# Reading an antibody interface against a flavin reductase

The starting design is an antibody Fv whose heavy and light chains both rest on a mostly helical surface of a flavin reductase from Actinoplanes. The target sequence may represent just one domain of that protein.

Target: MDGGHRPKRPEWDCAACGRDWPCDPAREELAADTGGGTTLAVLMWTYLEDFALDAGPGPFAGAFDRFIAWTRGGTRGQ

Starting design: VH: QVQLQQPGTDLVKPGASVKLSCKASGYTNDFYFFHWVKQRPGQGLEWIGNIFLLDGEINQNEKFKNKATLTVDKSSSTAYMHLSSLTSEDSAVYYCAILEGLTFYWGQGTTLTVSS VL: DIVMTQSQKFMSTSVGDRVSVTCKASQNVRNVVAWYQQKPGQSPKALIYSASKRHSGVPDRFTGSGSGTDFTLTISDVQSEDLTEYFCEQYLYLPFTFGGGTKLEIK

A model of the two together, with the target as the first chain:
Amino acid sequence: MDGGHRPKRPEWDCAACGRDWPCDPAREELAADTGGGTTLAVLMWTYLEDFALDAGPGPFAGAFDRFIAWTRGGTRGQ
Amino acid sequence: QVQLQQPGTDLVKPGASVKLSCKASGYTNDFYFFHWVKQRPGQGLEWIGNIFLLDGEINQNEKFKNKATLTVDKSSSTAYMHLSSLTSEDSAVYYCAILEGLTFYWGQGTTLTVSS
Amino acid sequence: DIVMTQSQKFMSTSVGDRVSVTCKASQNVRNVVAWYQQKPGQSPKALIYSASKRHSGVPDRFTGSGSGTDFTLTISDVQSEDLTEYFCEQYLYLPFTFGGGTKLEIK
């Protein structure tokens, strides 16, 4: 059974819970797997590029907050 | 057009310290790290460490833990690297670079000469 | 530390040729690899990021490929200004590490 919180492409909903990926469980897994910090930020930039390719032309409002901003644990600008 | 400004040269005596600077401009956001890289004459590149502009978090190559100290001045978008207890092994070109997203932008480098 | 190995320190080529520079990572670095060109006395010039994406202003003759541990920079239709040194870099895991470099020389 697929119990992982992984992106269902090209929609990028979480395959496990149906929320926008990265969902909270996915964020916890990604931080744990990378150790956070610079590695987590770089990894999430690679996912943001994949998301942009799948989404095609159009507004990407909130994409930085969705994929990148949370990697630093900063202000909740969601 | 991200641009990084570094002084071209610095000449110092063994045992002294030096503070190298790197000023950034032309970037599209402030969510980035300043990186420092060492290149000795005729040799390859060594990553020294980075510092995040907004909160000053430092990640440093263990090889340079006791040699280099990184700081940043957020208001001027300027990164600094302090090198202590200089020896001839510290003679090198020191580059700064910005990783914006997945793309590196490099400064022209500062040539540091440690000579008696 | 992840070791980035460029097994060929020197490669001979001619203007108009196709040449491939290789780089092998000691661990999986996904696609988070850059390629740089460096001429004597100059700073590194970014050519490729994310293994295969060209940096702005880089000619089409430079292409990058690979993922995981094996990476290649290919220069088609080599020009005289391309006869210089090339480095790979992994920038996923700390510390970031560079290959030892490959110098392209006139045949």

All structures here are computed, and each effect reflects how a model rates the predicted interface, with nothing measured. Antibody residues carry H: or L: and are numbered sequentially along each chain; unprefixed residues are the target's.

H:Phe31 lies against Phe64, Ile68 and Arg72, while H:Asp55 and H:Glu57 form salt bridges with Arg72. H:Leu102 covers Trp45, Thr46 and Glu49, and L:Lys53 pairs with Glu49. The third light-chain loop sits over Thr38, Thr39 and Val42. Each step mutates the best design so far, called the reference.

## 1. What follows from mutating H:phenylalanine 31 to isoleucine, H:phenylalanine 33 to glutamine and L:tyrosine 93 to tryptophan?

The trio is predicted to be advantageous and becomes the reference. H:Ile31 still meets Phe64 and Arg72, and H:Gln33 only grazes Thr38, where the old ring packed and H:Phe52 now settles. The larger L:Trp93 covers Thr34 as well as Thr39. That extra surface may help, but no mutation can be credited alone.

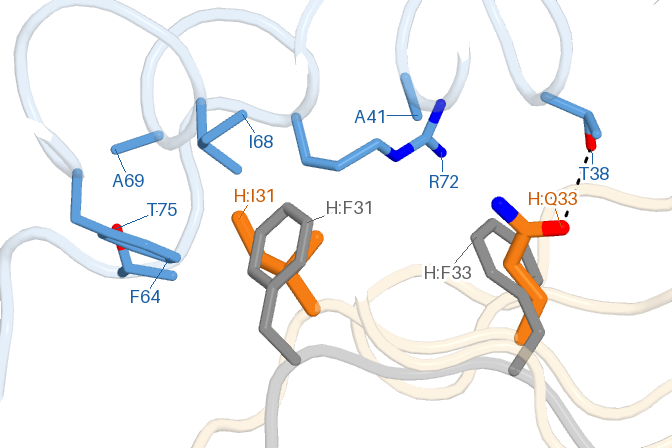
H:Ile31 and H:Gln33 near Thr38, Phe64, Ile68 and Arg72, with old side chains gray, new ones orange and the target blue. Throughout, dashed lines are the polar contacts of just the one model drawn; some don't hold up in repeat predictions, and the text doesn't count them.

## 2. What does changing H:threonine 103 to arginine do?

It is expected to enhance affinity and is carried forward. Neither side chain holds a steady contact with the target. H:Phe52 gains packing on Ala41, so the effect may be indirect, but the contacts do not really explain it.

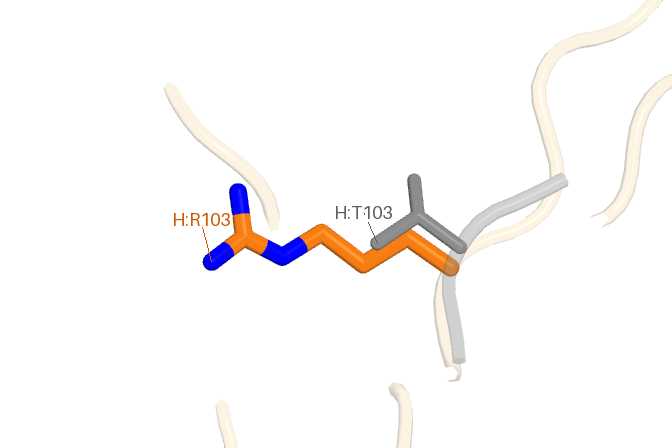
The H:Arg103 mutation, with no target residue near enough to draw.

## 3. How about H:isoleucine 31 to valine with L:leucine 92 to phenylalanine?

The pair is predicted to be tolerated, with no real change, so the reference stays. The shorter valine misses Ile68, which isoleucine reaches in the current reference. L:Phe92 keeps the backbone hydrogen bond to Thr39 and adds Leu43. Loss and gain may cancel.

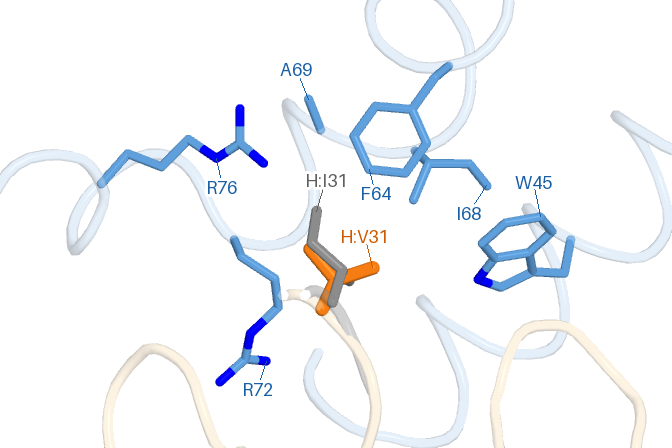
H:Val31 with Phe64, Ile68 and Arg72.

## 4. What happens on mutating L:tyrosine 91 to valine?

The variant is predicted to bind worse and is set aside. Both residues merely brush Val42, so direct contact offers little explanation. The ring may instead support the surrounding loops.

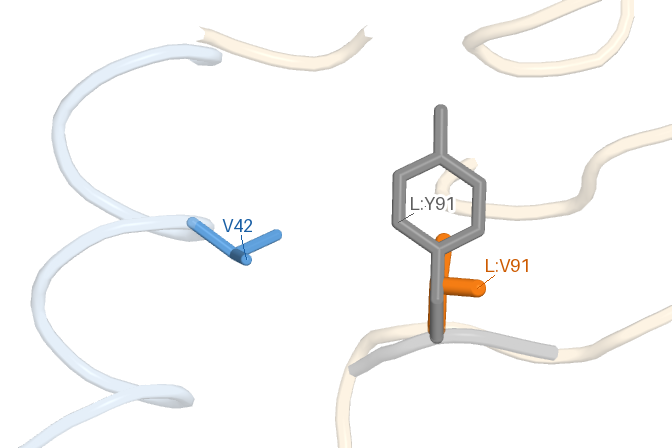
L:Val91 beside Val42.

## 5. Where does changing H:leucine 102 to serine lead?

This is predicted to be severely damaging, and leucine stays. Leucine spreads across Val42, Trp45, Thr46 and Glu49, whereas serine offers only a hydrogen bond to Glu49. H:Ile31 and H:Phe52 lose some packing too. New hydrogen bonds apparently cannot replace this buried nonpolar surface.

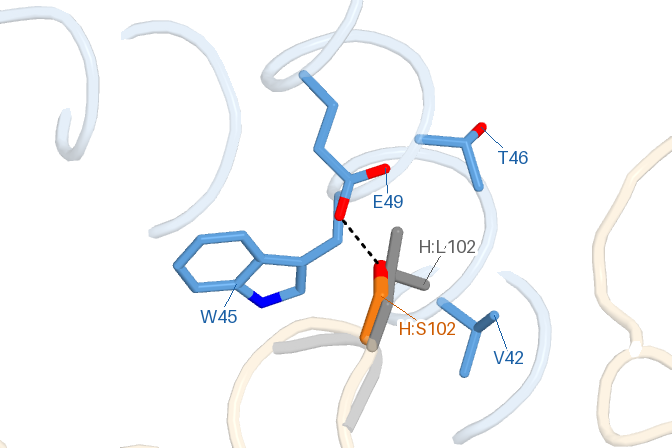
H:Ser102 facing Val42, Trp45, Thr46 and Glu49.

## 6. What of H:phenylalanine 52 to leucine, H:leucine 102 to phenylalanine and L:lysine 53 to leucine?

The combination is far less likely to bind, by the model, and is dropped. No reliable pose emerges. In the reference, H:Phe52 spans Gly37, Thr38, Ala41 and Arg72, H:Leu102 fits against the helix, and L:Lys53 supplies a salt bridge that leucine cannot make. Any of these changes could be responsible.

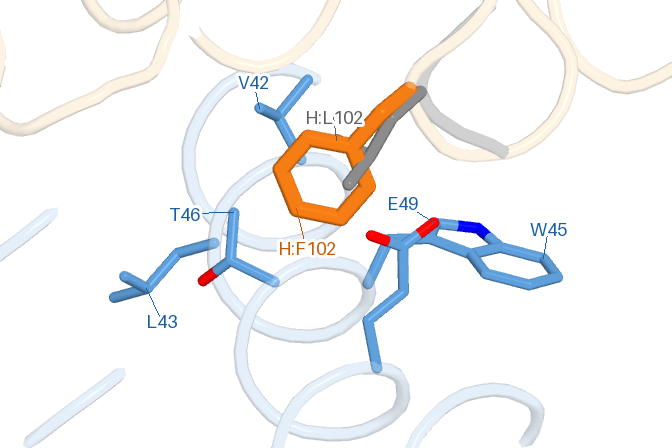
H:Phe102 overlaid on the reference pose, near Val42, Trp45, Thr46 and Glu49.

## 7. How do H:glycine 101 to lysine, L:arginine 30 to tyrosine and L:leucine 92 to isoleucine fare?

Together they are expected to reduce affinity sharply, and none is kept. The model cannot place this variant with confidence. Previously, H:Gly101 skimmed Trp45, L:Arg30 lay on Leu43 and L:Leu92 held Thr39. A long side chain replacing glycine, or branching near the backbone of position 92, might disturb those loops.

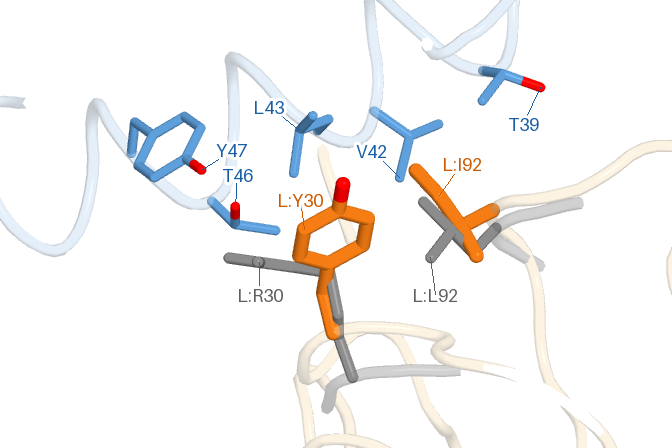
L:Ile92 and L:Tyr30 with Thr39, Val42, Leu43 and Thr46.

## 8. What comes of H:phenylalanine 52 to isoleucine, H:glycine 101 to phenylalanine and L:tyrosine 49 to arginine?

Binding is predicted to diminish greatly, so the reference holds. H:Phe101 gains Trp45, Leu48 and Glu49, and the framework residue L:Arg49 forms a salt bridge with Glu49. However, H:Ile52 retains only Arg72, and H:Leu102 loses Val42 and Thr46. The new contacts seem to be poor compensation for the established packing.

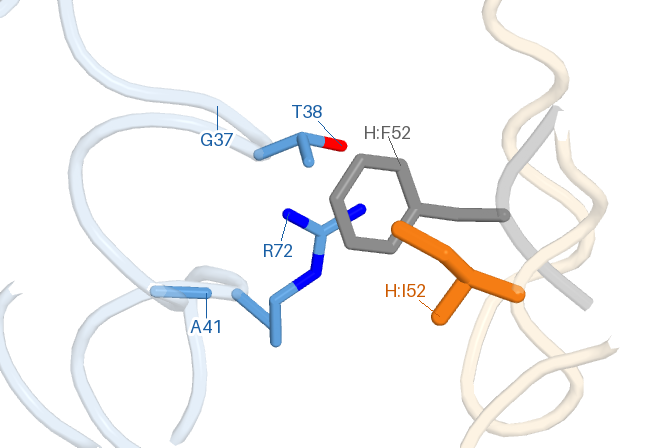
H:Ile52 with Gly37, Thr38, Ala41 and Arg72.

## 9. What if we change H:asparagine 50 to lysine, H:phenylalanine 52 to arginine and L:arginine 30 to threonine?

This design is predicted to bind far worse and is discarded. Its placement is too uncertain to read contacts from. It replaces residues that hydrogen-bond to Thr38, pack around it and cover Leu43. Adding two positive charges to a loop that faces Arg72 could also cause repulsion.

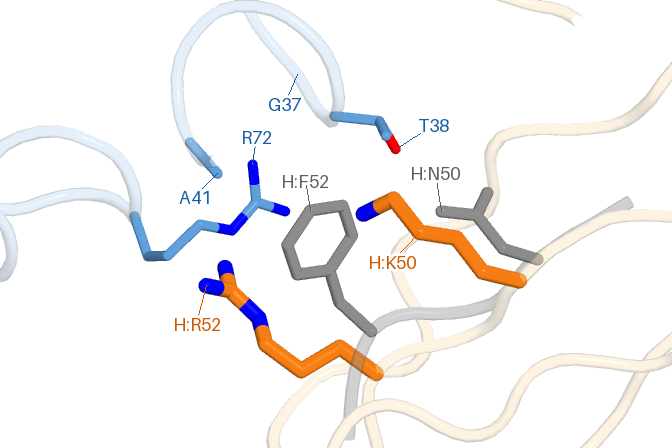
H:Arg52 and H:Lys50 overlaid on the reference pose, near Gly37, Thr38, Ala41 and Arg72.

## 10. How does the model respond to mutating L:tyrosine 91 to glutamate?

The mutation is predicted to be highly damaging and is not adopted. No dependable pose remains, although tyrosine only brushes Val42. Valine also fared worse here, which suggests the ring has a structural role. A charge beside nonpolar Val42 may add to the cost.

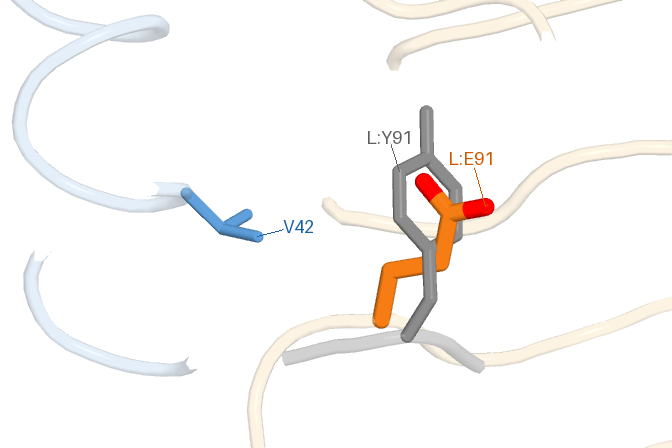
L:Glu91 overlaid on the reference pose, beside Val42.

## 11. What about L:leucine 94 to phenylalanine with L:phenylalanine 96 to tyrosine?

By the model, the pair is much less likely to bind, and the reference is unchanged. Both original residues pack on Thr38, while the variant has no trustworthy pose. A new ring or an added hydroxyl might upset this fit, but the two effects cannot be separated.

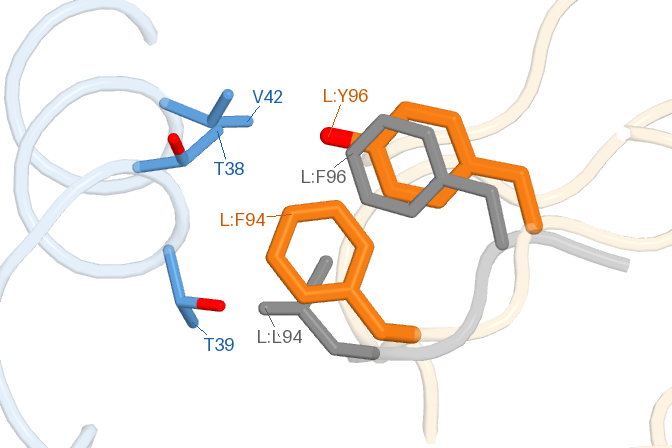
L:Phe94 and L:Tyr96 with Thr38, Thr39 and Val42.

## 12. What results from H:asparagine 29 to methionine and H:asparagine 50 to threonine?

Predicted binding is essentially unchanged, and neither mutation is carried forward. Methionine rests on Phe64 as asparagine did. H:Thr50 packs on Thr38 in place of a hydrogen bond, while H:Gln33 and H:Asn59 gain bonds to that residue. Thr38 seems able to switch polar partners.

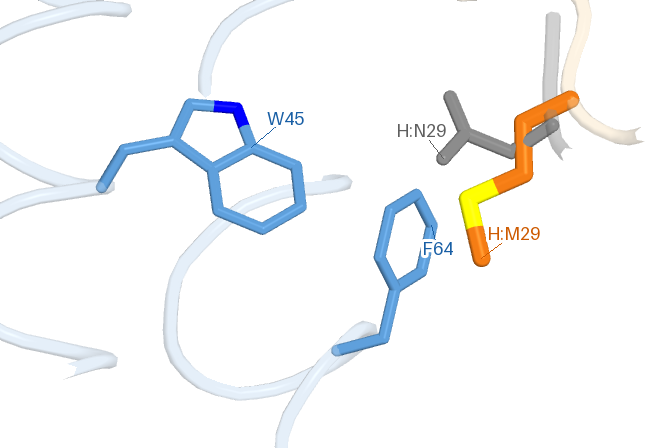
H:Met29 near Trp45 and Phe64.

## 13. How do H:glycine 101 to serine and L:leucine 92 to glutamine play out?

A large drop in affinity is expected, so both are left behind. H:Ser101 packs on Trp45, but L:Gln92 loses the backbone hydrogen bond and most of the packing at Thr39. L:Arg30 also leaves Leu43 for a hydrogen bond to Thr46. A looser light-chain grip is a plausible cause, though losing glycine may matter too.

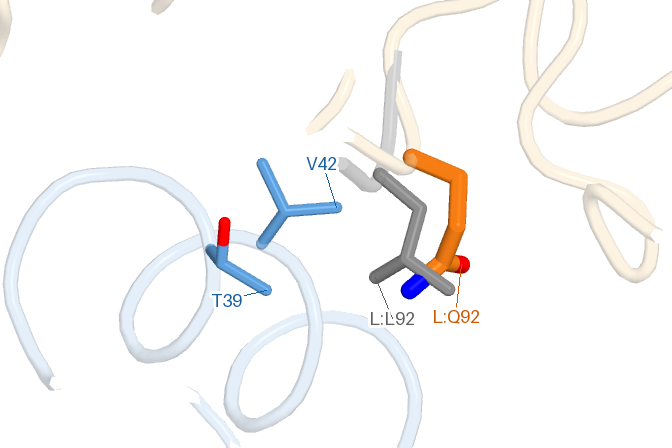
L:Gln92 near Thr39 and Val42.

## 14. What is the effect of H:asparagine 50 to alanine with L:leucine 94 to tryptophan?

The pair is predicted to boost binding and becomes the reference. Alanine gives up the hydrogen bond to Thr38, but H:Gln33 now bonds to and packs on that residue, and H:Asn59 bonds to its backbone. L:Trp94 keeps the Thr38 packing and adds a backbone hydrogen bond to Thr39, although L:Leu92 packs there less. Shrinking one residue may make room for the other, so bulk at position 94 alone is unlikely to explain step 11.

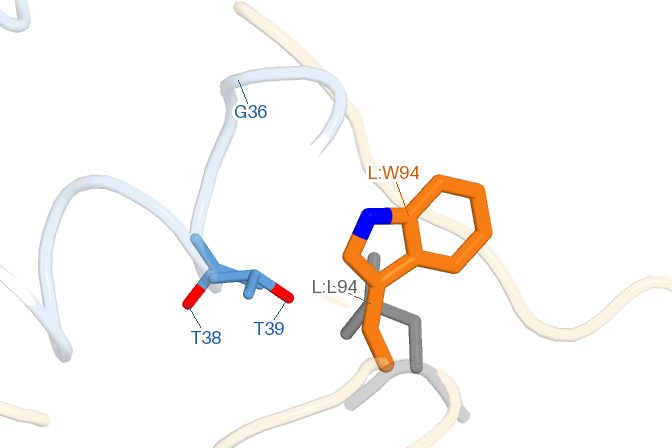
L:Trp94 with Gly36, Thr38 and Thr39.

## 15. What follows from H:leucine 54 to phenylalanine, H:aspartate 55 to glycine and H:leucine 102 to aspartate?

The variant is predicted to bind much worse and is not retained. The model finds no convincing pose. H:Leu54 had packed on Arg72, and glycine cannot replace the salt bridge from H:Asp55. H:Asp102 would also put a negative charge on a largely nonpolar patch beside Glu49. Each change is a possible contributor.

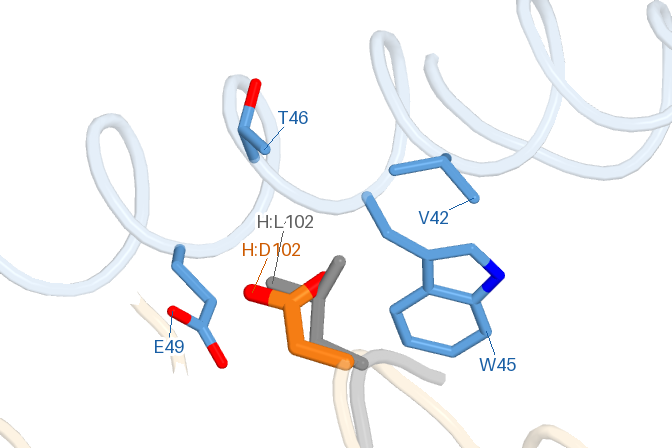
H:Asp102 overlaid on the reference pose, near Val42, Trp45, Thr46 and Glu49.

## 16. What does mutating H:glutamine 33 to tyrosine do?

It is expected to reduce affinity steeply, and glutamine stays. Tyrosine packs on Gly37 and Thr38 and hydrogen-bonds to their backbone, yet H:Phe52 loses Gly37, Thr38 and Ala41. The two rings probably compete for the same space, so a residue can gain contacts while the whole interface suffers.

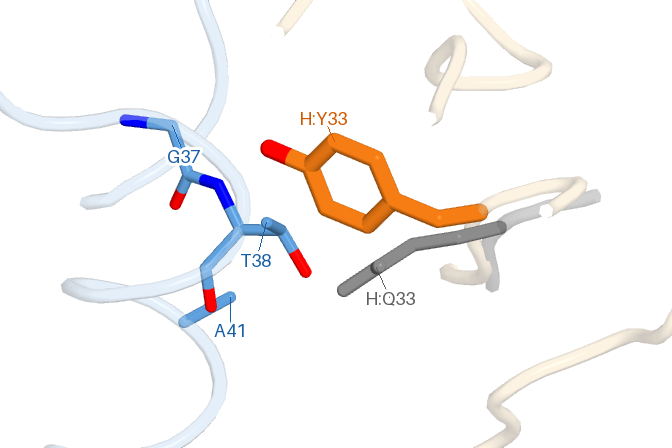
H:Tyr33 against Gly37, Thr38 and Ala41.

## What does this target want from a binder?

The best design comes from step 14. It is predicted to bind far better than the start, with a confidently modelled interface, and carries H:Ile31, H:Gln33, H:Ala50, H:Arg103, L:Trp93 and L:Trp94.

Final design: VH: QVQLQQPGTDLVKPGASVKLSCKASGYTNDIYQFHWVKQRPGQGLEWIGAIFLLDGEINQNEKFKNKATLTVDKSSSTAYMHLSSLTSEDSAVYYCAILEGLRFYWGQGTTLTVSS VL: DIVMTQSQKFMSTSVGDRVSVTCKASQNVRNVVAWYQQKPGQSPKALIYSASKRHSGVPDRFTGSGSGTDFTLTISDVQSEDLTEYFCEQYLWWPFTFGGGTKLEIK

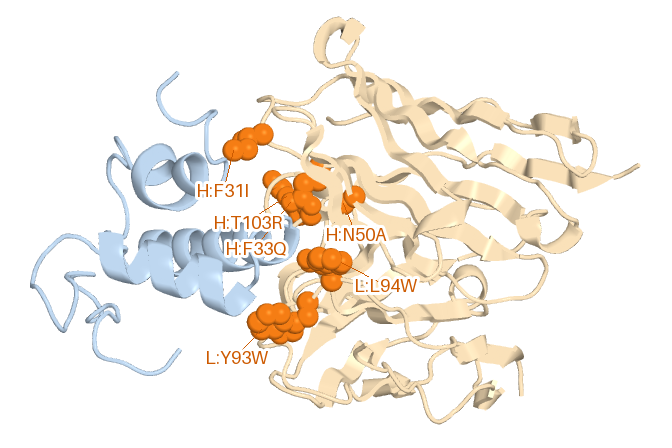
The final complex, with the target pale blue, the binder pale orange and side chains that differ from the start as orange spheres.

Around Thr38 and Thr39, the predictions favor close packing combined with hydrogen bonds. H:Phe52, L:Trp93, L:Trp94 and L:Phe96 supply rings, H:Gln33 and H:Asn59 supply polar partners, and H:Ala50 stays small. Nonpolar L:Leu92 holds Thr39 through a backbone bond.

Along the helix from Val42 to Glu49, they favor leucine at H:102, with L:Tyr91 nearby and L:Lys53 answering the charge of Glu49. At the other edge, H:Ile31 provides nonpolar cover for Phe64 and Ile68, while acidic H:Asp55 and H:Glu57 pair with Arg72. H:Arg103 is favored without any steady target contact.

The predictions argue against serine at H:102, tyrosine at H:33, and valine or glutamate at L:91. Every variant replacing H:Phe52 or H:Gly101 also fares badly, though always alongside other mutations. Above all, they disfavor new contacts that come at the expense of the central packing.